User: The target is an ESAT-6-like protein from Bacillales.

Target sequence: MAQHIDAKPEELRGSADRYMKASENTESVIGDLDTEKGFLLDSWKGAAQEAFVSQYEELRPSFVQMKELAAQISEQLRQSANAIEENDANIASRIRG

Starting binder: SSEEALRRILELMVREGRRNPQAIEPFIRIVQAGLPAAGDDEERIRRLLRSALDELIELRAEN

Modelled complex:
Amino acid sequence: MAQHIDAKPEELRGSADRYMKASENTESVIGDLDTEKGFLLDSWKGAAQEAFVSQYEELRPSFVQMKELAAQISEQLRQSANAIEENDANIASRIRG
Amino acid sequence: SSEEALRRILELMVREGRRNPQAIEPFIRIVQAGLPAAGDDEERIRRLLRSALDELIELRAEN
């Protein structure tokens, strides 16, 4: 009875690409939010602006963590795909040889 | 203007919340922080914040 590895390297790399794109999109949005925050600070004064910006600054690290986590997951998936290919090649070599 | 600058960042938050549901709750917290602090002379600011909050809450319910 042969056991098969269900997670194919190409499927893992496809997932890795999706996570990396998510990380890149999050980084772009953080940059856009920082830019728009700057315009807001220049044009709007008052307690509401101070509360809005203060809460944004408090939560900004959470967006950075989302970006970094997605990139880490992407790298882990690529490493898993590479390991599966290396293991499959080793197994195939032993069978032929 | 303050209204235009606020509208731009709120539209960006709603658009990102639609694309990335994980951002919805943080954006709700940010928008909610401004609502009670908006003074009586900031009615248009309050309406913009309320409108964005309603959109984000609807997105949260959809996800």
């Amino acid at each position: 009875m042969a056991q098969h590895i269900d997670a194919k390297p190409e499927e893992l790399r496809g997932s890795a690409d999706r996570y990396m794109k998510a990380s890149e999109n999050t980084e772009s949005v953080i940059g856009d939010l920082d830019t728009e925050k700057g315009f807001l600070l220049d044009s709007w004064k008052g307690a509401a602006q101070e509360a809005f910006v203060s809460q944004y600054e408090e939560l900004r690290p959470s967006f950075v963590q989302m970006k970094e986590l997605a990139a880490q997951i992407s790298e882990q998936l690529r490493q898993s795909a590479n390991a599966i290919e290396e293991n499959d090649a080793n197994i195939a070599s032993r069978i032929r040889g | 203007s303050s209204e235009e600058a606020l509208r731009r960042i709120l539209e960006l938050m709603v658009r990102e919340g639609r694309r990335n549901p994980q951002a919805i709750e943080p954006f709700i917290r940010i928008v909610q922080a401004g609502l009670p602090a908006a003074g009586d002379d900031e009615e248009r600011i309050r309406r913009l914040l309320r409108s964005a909050l309603d959109e984000l809450i609807e997105l949260r319910a959809e996800n």

Expert: All structures and outcomes here are a model's predictions, plausible but untested by experiment.

User: The first step puts aspartate in place of the binder's Ile9. What happens?

Expert: The mutant is predicted to bind far more weakly. Ile9, in the first helix, rests against target Leu33, Glu36 and Phe52, whereas the mutant has no reliable placement. A carboxylate probably suits neither the hydrophobic neighbors nor the acidic one.

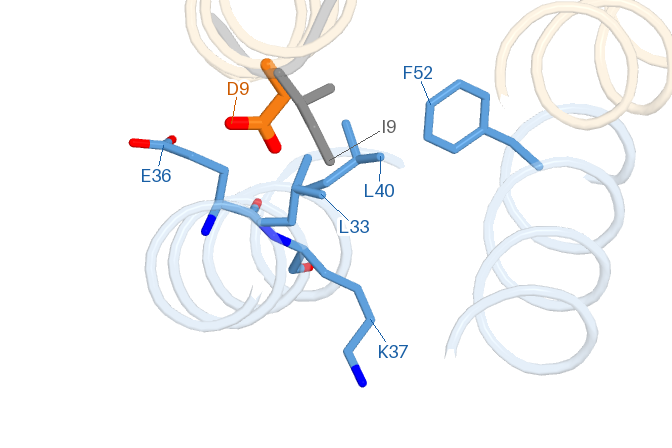
Aspartate in place of Ile9, overlaid on the earlier pose near target Leu33, Glu36 and Phe52, with the old side chain gray, the new orange and the target blue. Dashes in these pictures mark polar contacts in a single prediction; some don't hold up in repeat predictions, and the text doesn't count them.

User: What about tyrosine in place of Leu10, glycine in place of Pro26 and arginine in place of Ile30?

Expert: The calculation strongly disfavors them. Leu10 meets target Phe52, Pro26 meets target Phe63, and Ile30 nestles among target Phe52, Gln55, Tyr56 and Leu59. The pose becomes uncertain, perhaps because this largely nonpolar packing is disrupted, though no single mutation can be blamed.

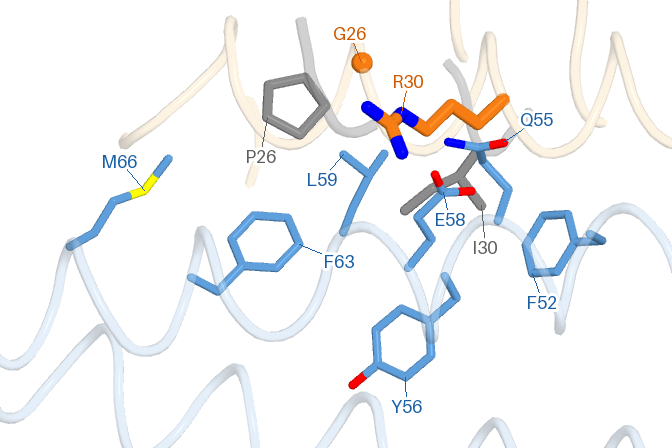
Arginine at 30 and glycine at 26, overlaid near target Phe52, Tyr56 and Phe63.

User: And glutamate in place of Arg19?

Expert: That is predicted to be highly deleterious. Arg19 lies against target Asn25, and with glutamate the model cannot dock the binder convincingly. The charge reversal may matter, but this contact hardly explains so large an effect.

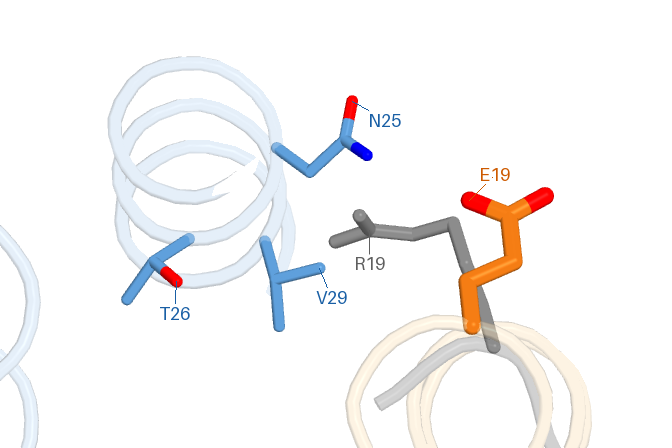
Glutamate in place of Arg19, near target Asn25, Thr26 and Val29.

User: Tyrosine in place of Ser1?

Expert: It is computed to be very unfavorable. The terminal serine only grazes target Ser43, so the contacts don't explain why the mutant lacks a dependable pose.

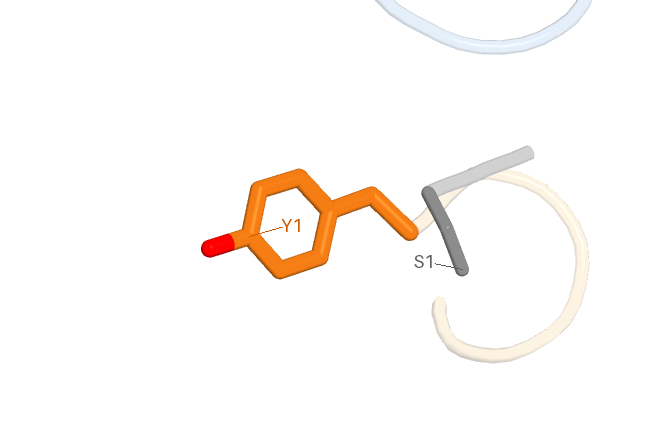
Tyrosine in place of Ser1, with no target residue close enough to draw.

User: How about tryptophan in place of Ala33, isoleucine in place of Ala37 and valine in place of Ile45?

Expert: Together they are predicted to impair binding severely. The binder's Ala33 sits against target Ala51 and Gln55, its Ala37 against target Ala47 and Ala48, and its Ile45 against target Trp44. No clear arrangement survives. Tryptophan may crowd a close approach between helices, but it is not tested alone.

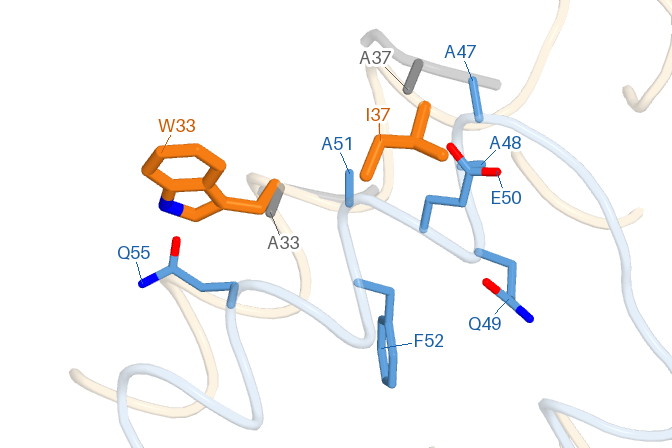
Isoleucine at 37 and tryptophan at 33, overlaid near target Ala47, Ala48, Ala51 and Gln55.

User: What does methionine in place of Arg8 do?

Expert: Predicted binding is much weaker. Arg8 leans on target Glu36 and forms a salt bridge with it. Methionine is long but uncharged, so losing that pairing may be what leaves the pose in doubt.

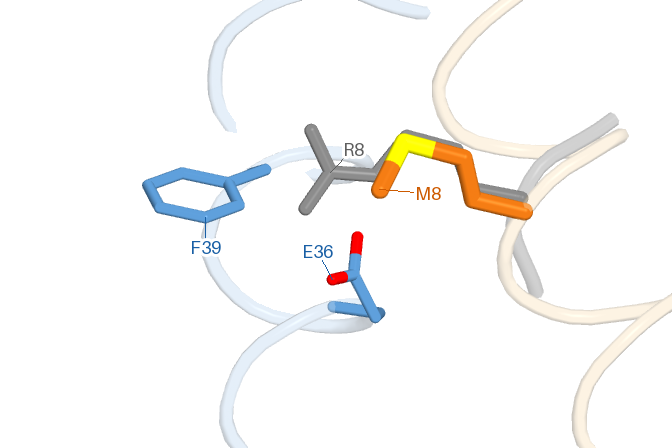
Methionine in place of Arg8, near target Glu36 and Phe39.

User: And glycine in place of Met13?

Expert: This is heavily disfavored by the calculation. Met13 reaches target Leu33 and Phe52, while the mutant finds no settled position. Glycine likely leaves a hydrophobic gap and may also loosen the first helix.

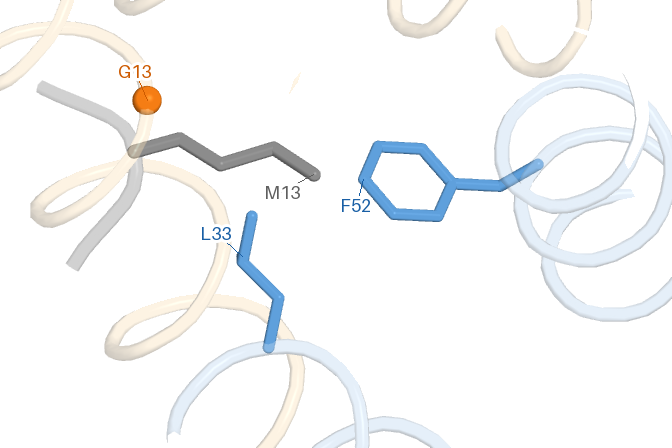
Glycine in place of Met13, near target Leu33 and Phe52.

User: Take glutamine in place of Ser2, arginine in place of Leu12 and tyrosine in place of Arg19.

Expert: The set is computed to be strongly unfavorable, and its docking is unreliable. Originally Ser2 contacts target Trp44, Leu12 target Asp32 and Leu33, and Arg19 target Asn25. Arginine could in principle pair with Asp32, but no benefit shows in this combination.

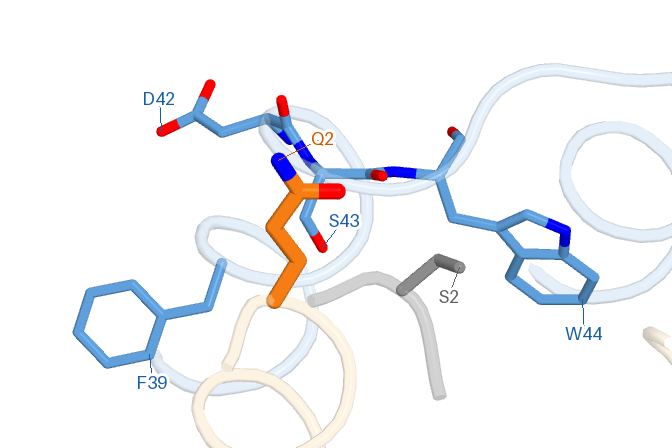
Glutamine in place of Ser2, overlaid near target Ser43 and Trp44.

User: What of tyrosine in place of Ser2, asparagine in place of Leu12 and asparagine in place of Val31?

Expert: A large loss of binding is predicted, with no trustworthy pose. Ser2 grows bulky beside target Trp44, Leu12 turns polar beside target Leu33, and so does Val31, which only brushes target Phe52. Any of these could contribute.

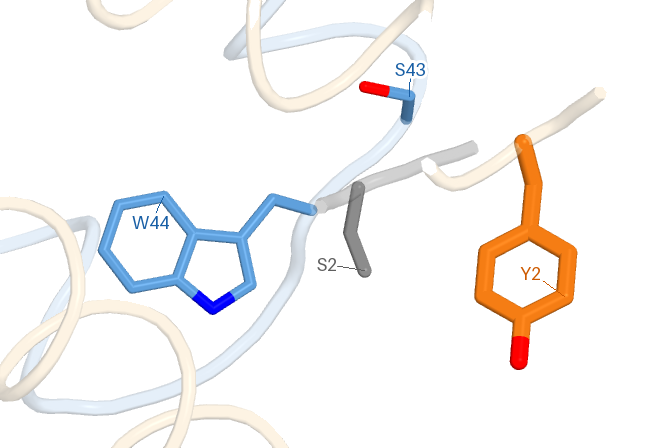
Tyrosine in place of Ser2, overlaid near target Ser43 and Trp44.

User: Serine in place of Arg8?

Expert: It is predicted to be very deleterious, leaving the binder's position unresolved. Like methionine, serine cannot form the salt bridge to target Glu36. Their shared outcome, despite different sizes, suggests that the charge matters.

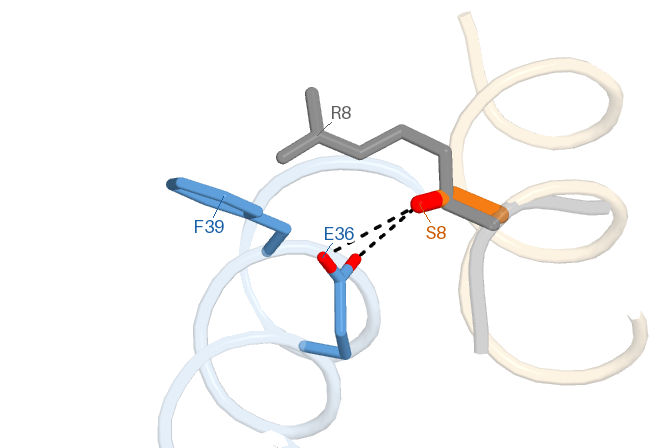
Serine in place of Arg8, near target Glu36 and Phe39.

User: Next come phenylalanine in place of Arg19, serine in place of Gln22 and alanine in place of Pro26.

Expert: The calculation disfavors these by a wide margin. The original residues touch target Asn25, Met66 and Phe63, respectively, and the mutant has no convincing fit. The shorter side chains at 22 and 26 may give up packing, though replacing Arg19 alone can be costly.

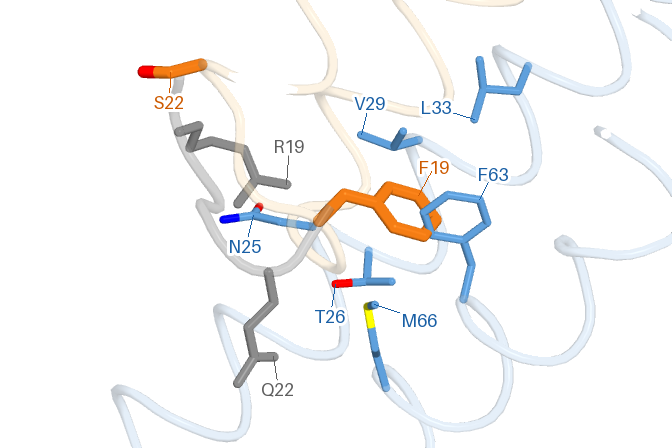
Phenylalanine at 19 and serine at 22, overlaid near target Asn25, Val29 and Met66.

User: And valine in place of Glu16, glutamine in place of Arg29 and glutamate in place of Ala37?

Expert: These are predicted to improve binding, and the result becomes the working design. Val16 keeps the contact with target Val29, plausibly a better nonpolar match. Gln29 only skims target Gln55 and Leu59, whereas arginine pressed against Leu59, and Glu37 still meets target Ala47 and Ala48.

Elsewhere, the binder's Asn20 gains a hydrogen bond to target Asn25 and its Ala23 reaches target Phe63, while its Ile9 loses target Leu33. Credit belongs to the set as a whole.

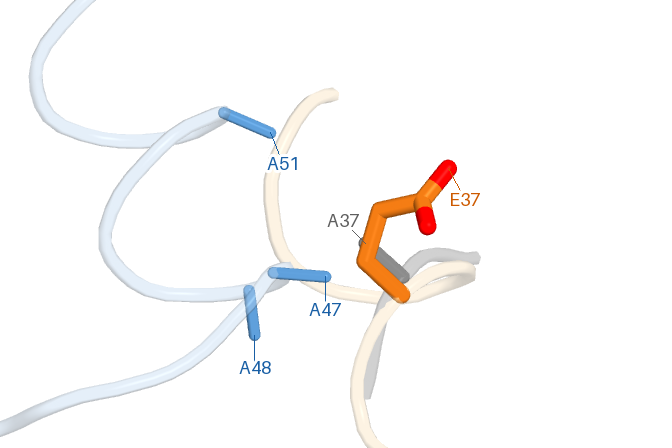
Glutamate in place of Ala37, near target Ala47, Ala48 and Ala51.

User: On that design, what about valine in place of Phe27, phenylalanine in place of Ile30 and phenylalanine in place of Leu49?

Expert: Binding is predicted to be far weaker, and the pose is uncertain. Phe27 covers target Leu33 and Phe63, while Ile30 and Leu49 both meet target Phe52. All the replacements are hydrophobic, which suggests that shape matters too.

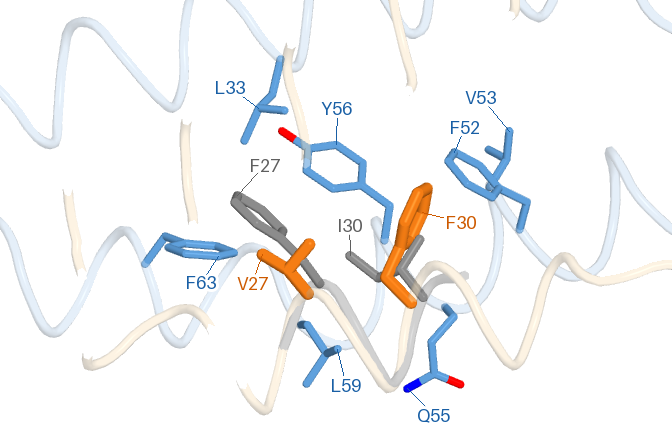
Phenylalanine at 30 and valine at 27, overlaid near target Leu33, Phe52 and Phe63.

User: Tryptophan in place of Pro26, serine in place of Ile30 and lysine in place of Glu42?

Expert: The trio is computed to be highly unfavorable and yields no credible complex. Tryptophan may crowd target Phe63, and serine may underfill the space by target Phe52 and Tyr56. Glu42 here only grazes target Trp44, Lys45 and Ala48.

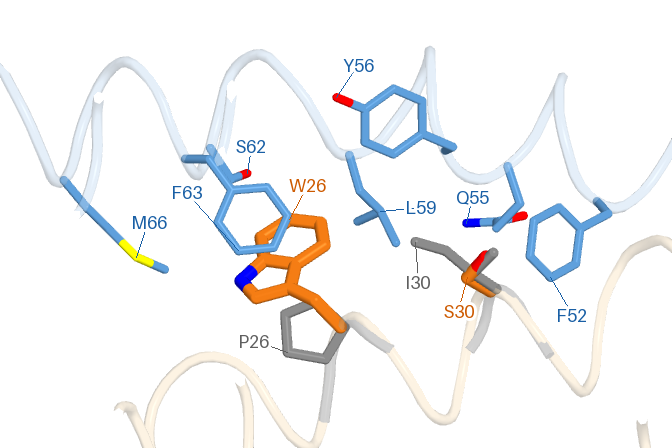
Serine at 30 and tryptophan at 26, overlaid near target Tyr56, Leu59 and Phe63.

User: What about phenylalanine in place of Gln29?

Expert: It is predicted to impair binding greatly. Both side chains make only glancing contact with target Gln55 and Leu59. The ring adds no real packing, but the contacts don't account for the size of the loss.

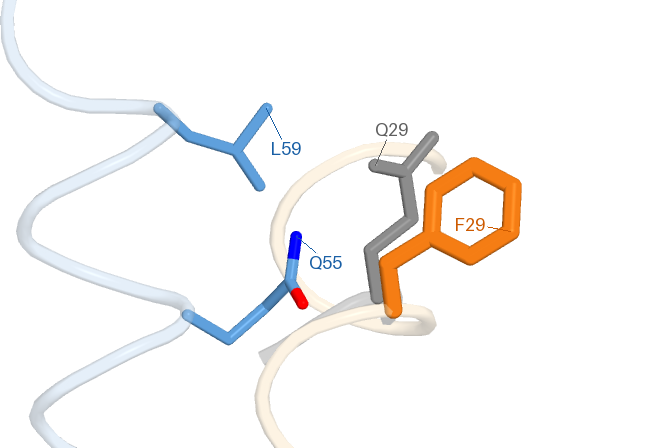
Phenylalanine in place of Gln29, near target Gln55 and Leu59.

User: Alanine in place of Ser2?

Expert: This mutation is predicted to be beneficial and joins the working design. Alanine rests on target Trp44 just as serine does. Its methyl group may suit the indole ring better, and alanine generally favors a helix.

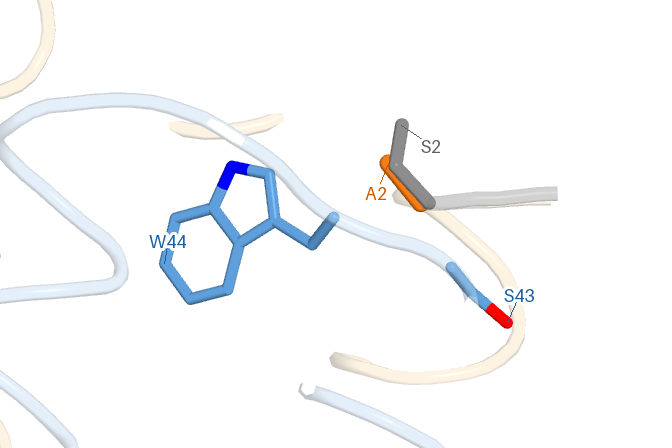
Alanine in place of Ser2, near target Ser43 and Trp44.

User: And valine in place of Leu6, phenylalanine in place of Ala23 and valine in place of Ala38?

Expert: The mutant is predicted to bind more tightly and becomes the working design. Val6 keeps target Leu40 and Trp44 but gives up Phe52. Phe23 extends alanine's contact with target Phe63 to Val29 and Met66, and Val38 settles onto target Ala48, which alanine scarcely reached. The binder's Ala33 loses target Ala51. The added nonpolar packing may outweigh the losses, though no mutation is isolated.

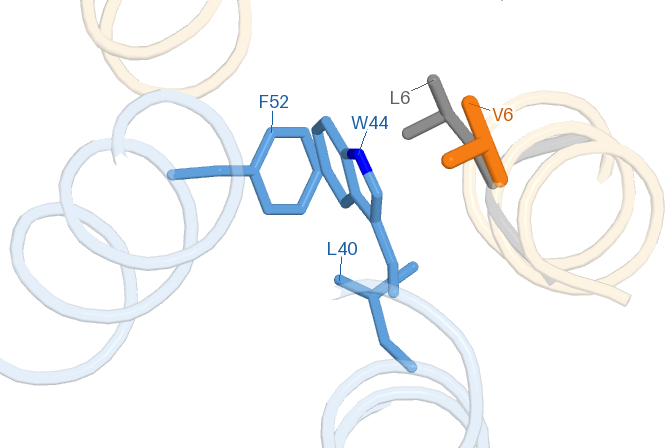
Valine in place of Leu6, near target Leu40, Trp44 and Phe52.

User: How about arginine in place of Val16, arginine in place of Ile30 and tyrosine in place of Glu42?

Expert: The calculation strongly disfavors them, so the working design stands. Val16 meets target Val29, Ile30 fills the patch around target Phe52 and Tyr56, and Glu42 now hydrogen-bonds to target Trp44. The mutant has no reliable pose, possibly because charges land on nonpolar surfaces.

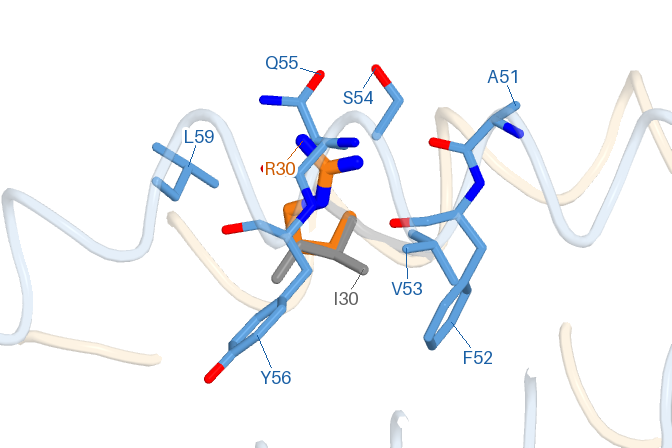
Arginine in place of Ile30, overlaid near target Phe52, Gln55, Tyr56 and Leu59.

User: Which design is best overall, and what does this target want?

Expert: The best carries Ala2, Val6, Val16, Phe23, Gln29, Glu37 and Val38. It is predicted to bind far more tightly than the starting binder, with a confidently modelled interface.

Final binder: SAEEAVRRILELMVRVGRRNPQFIEPFIQIVQAGLPEVGDDEERIRRLLRSALDELIELRAEN

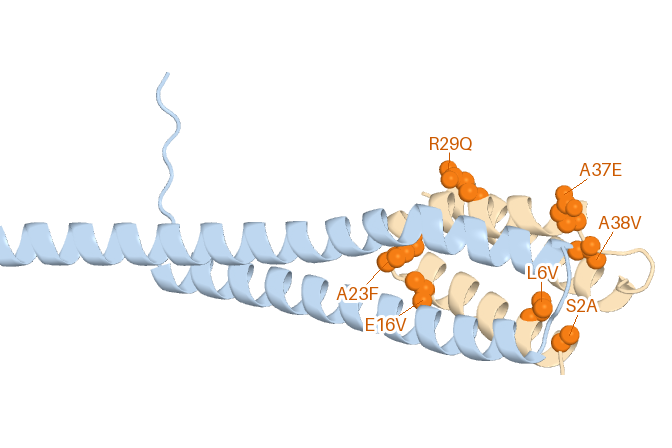
The whole final complex, with the target pale blue, the binder pale orange and side chains that differ from the start as orange spheres.

The predictions favor well-fitted hydrophobic side chains over target Leu33, Phe52, Tyr56, Leu59 and Phe63, supplied by the binder's Ile9, Met13, Phe27 and Ile30. They also favor a positive charge at binder position 8, facing target Glu36, and a small nonpolar residue at 2, against target Trp44. The binder's Val16, Phe23 and Val38 extend the nonpolar packing, but are supported only in combinations.

The calculations argue against aspartate at binder position 9, glycine at 13, uncharged residues at 8, glutamate at 19, tyrosine at 1 and phenylalanine at 29. They also favor keeping Pro26 and Ile30, although every replacement there comes with other mutations.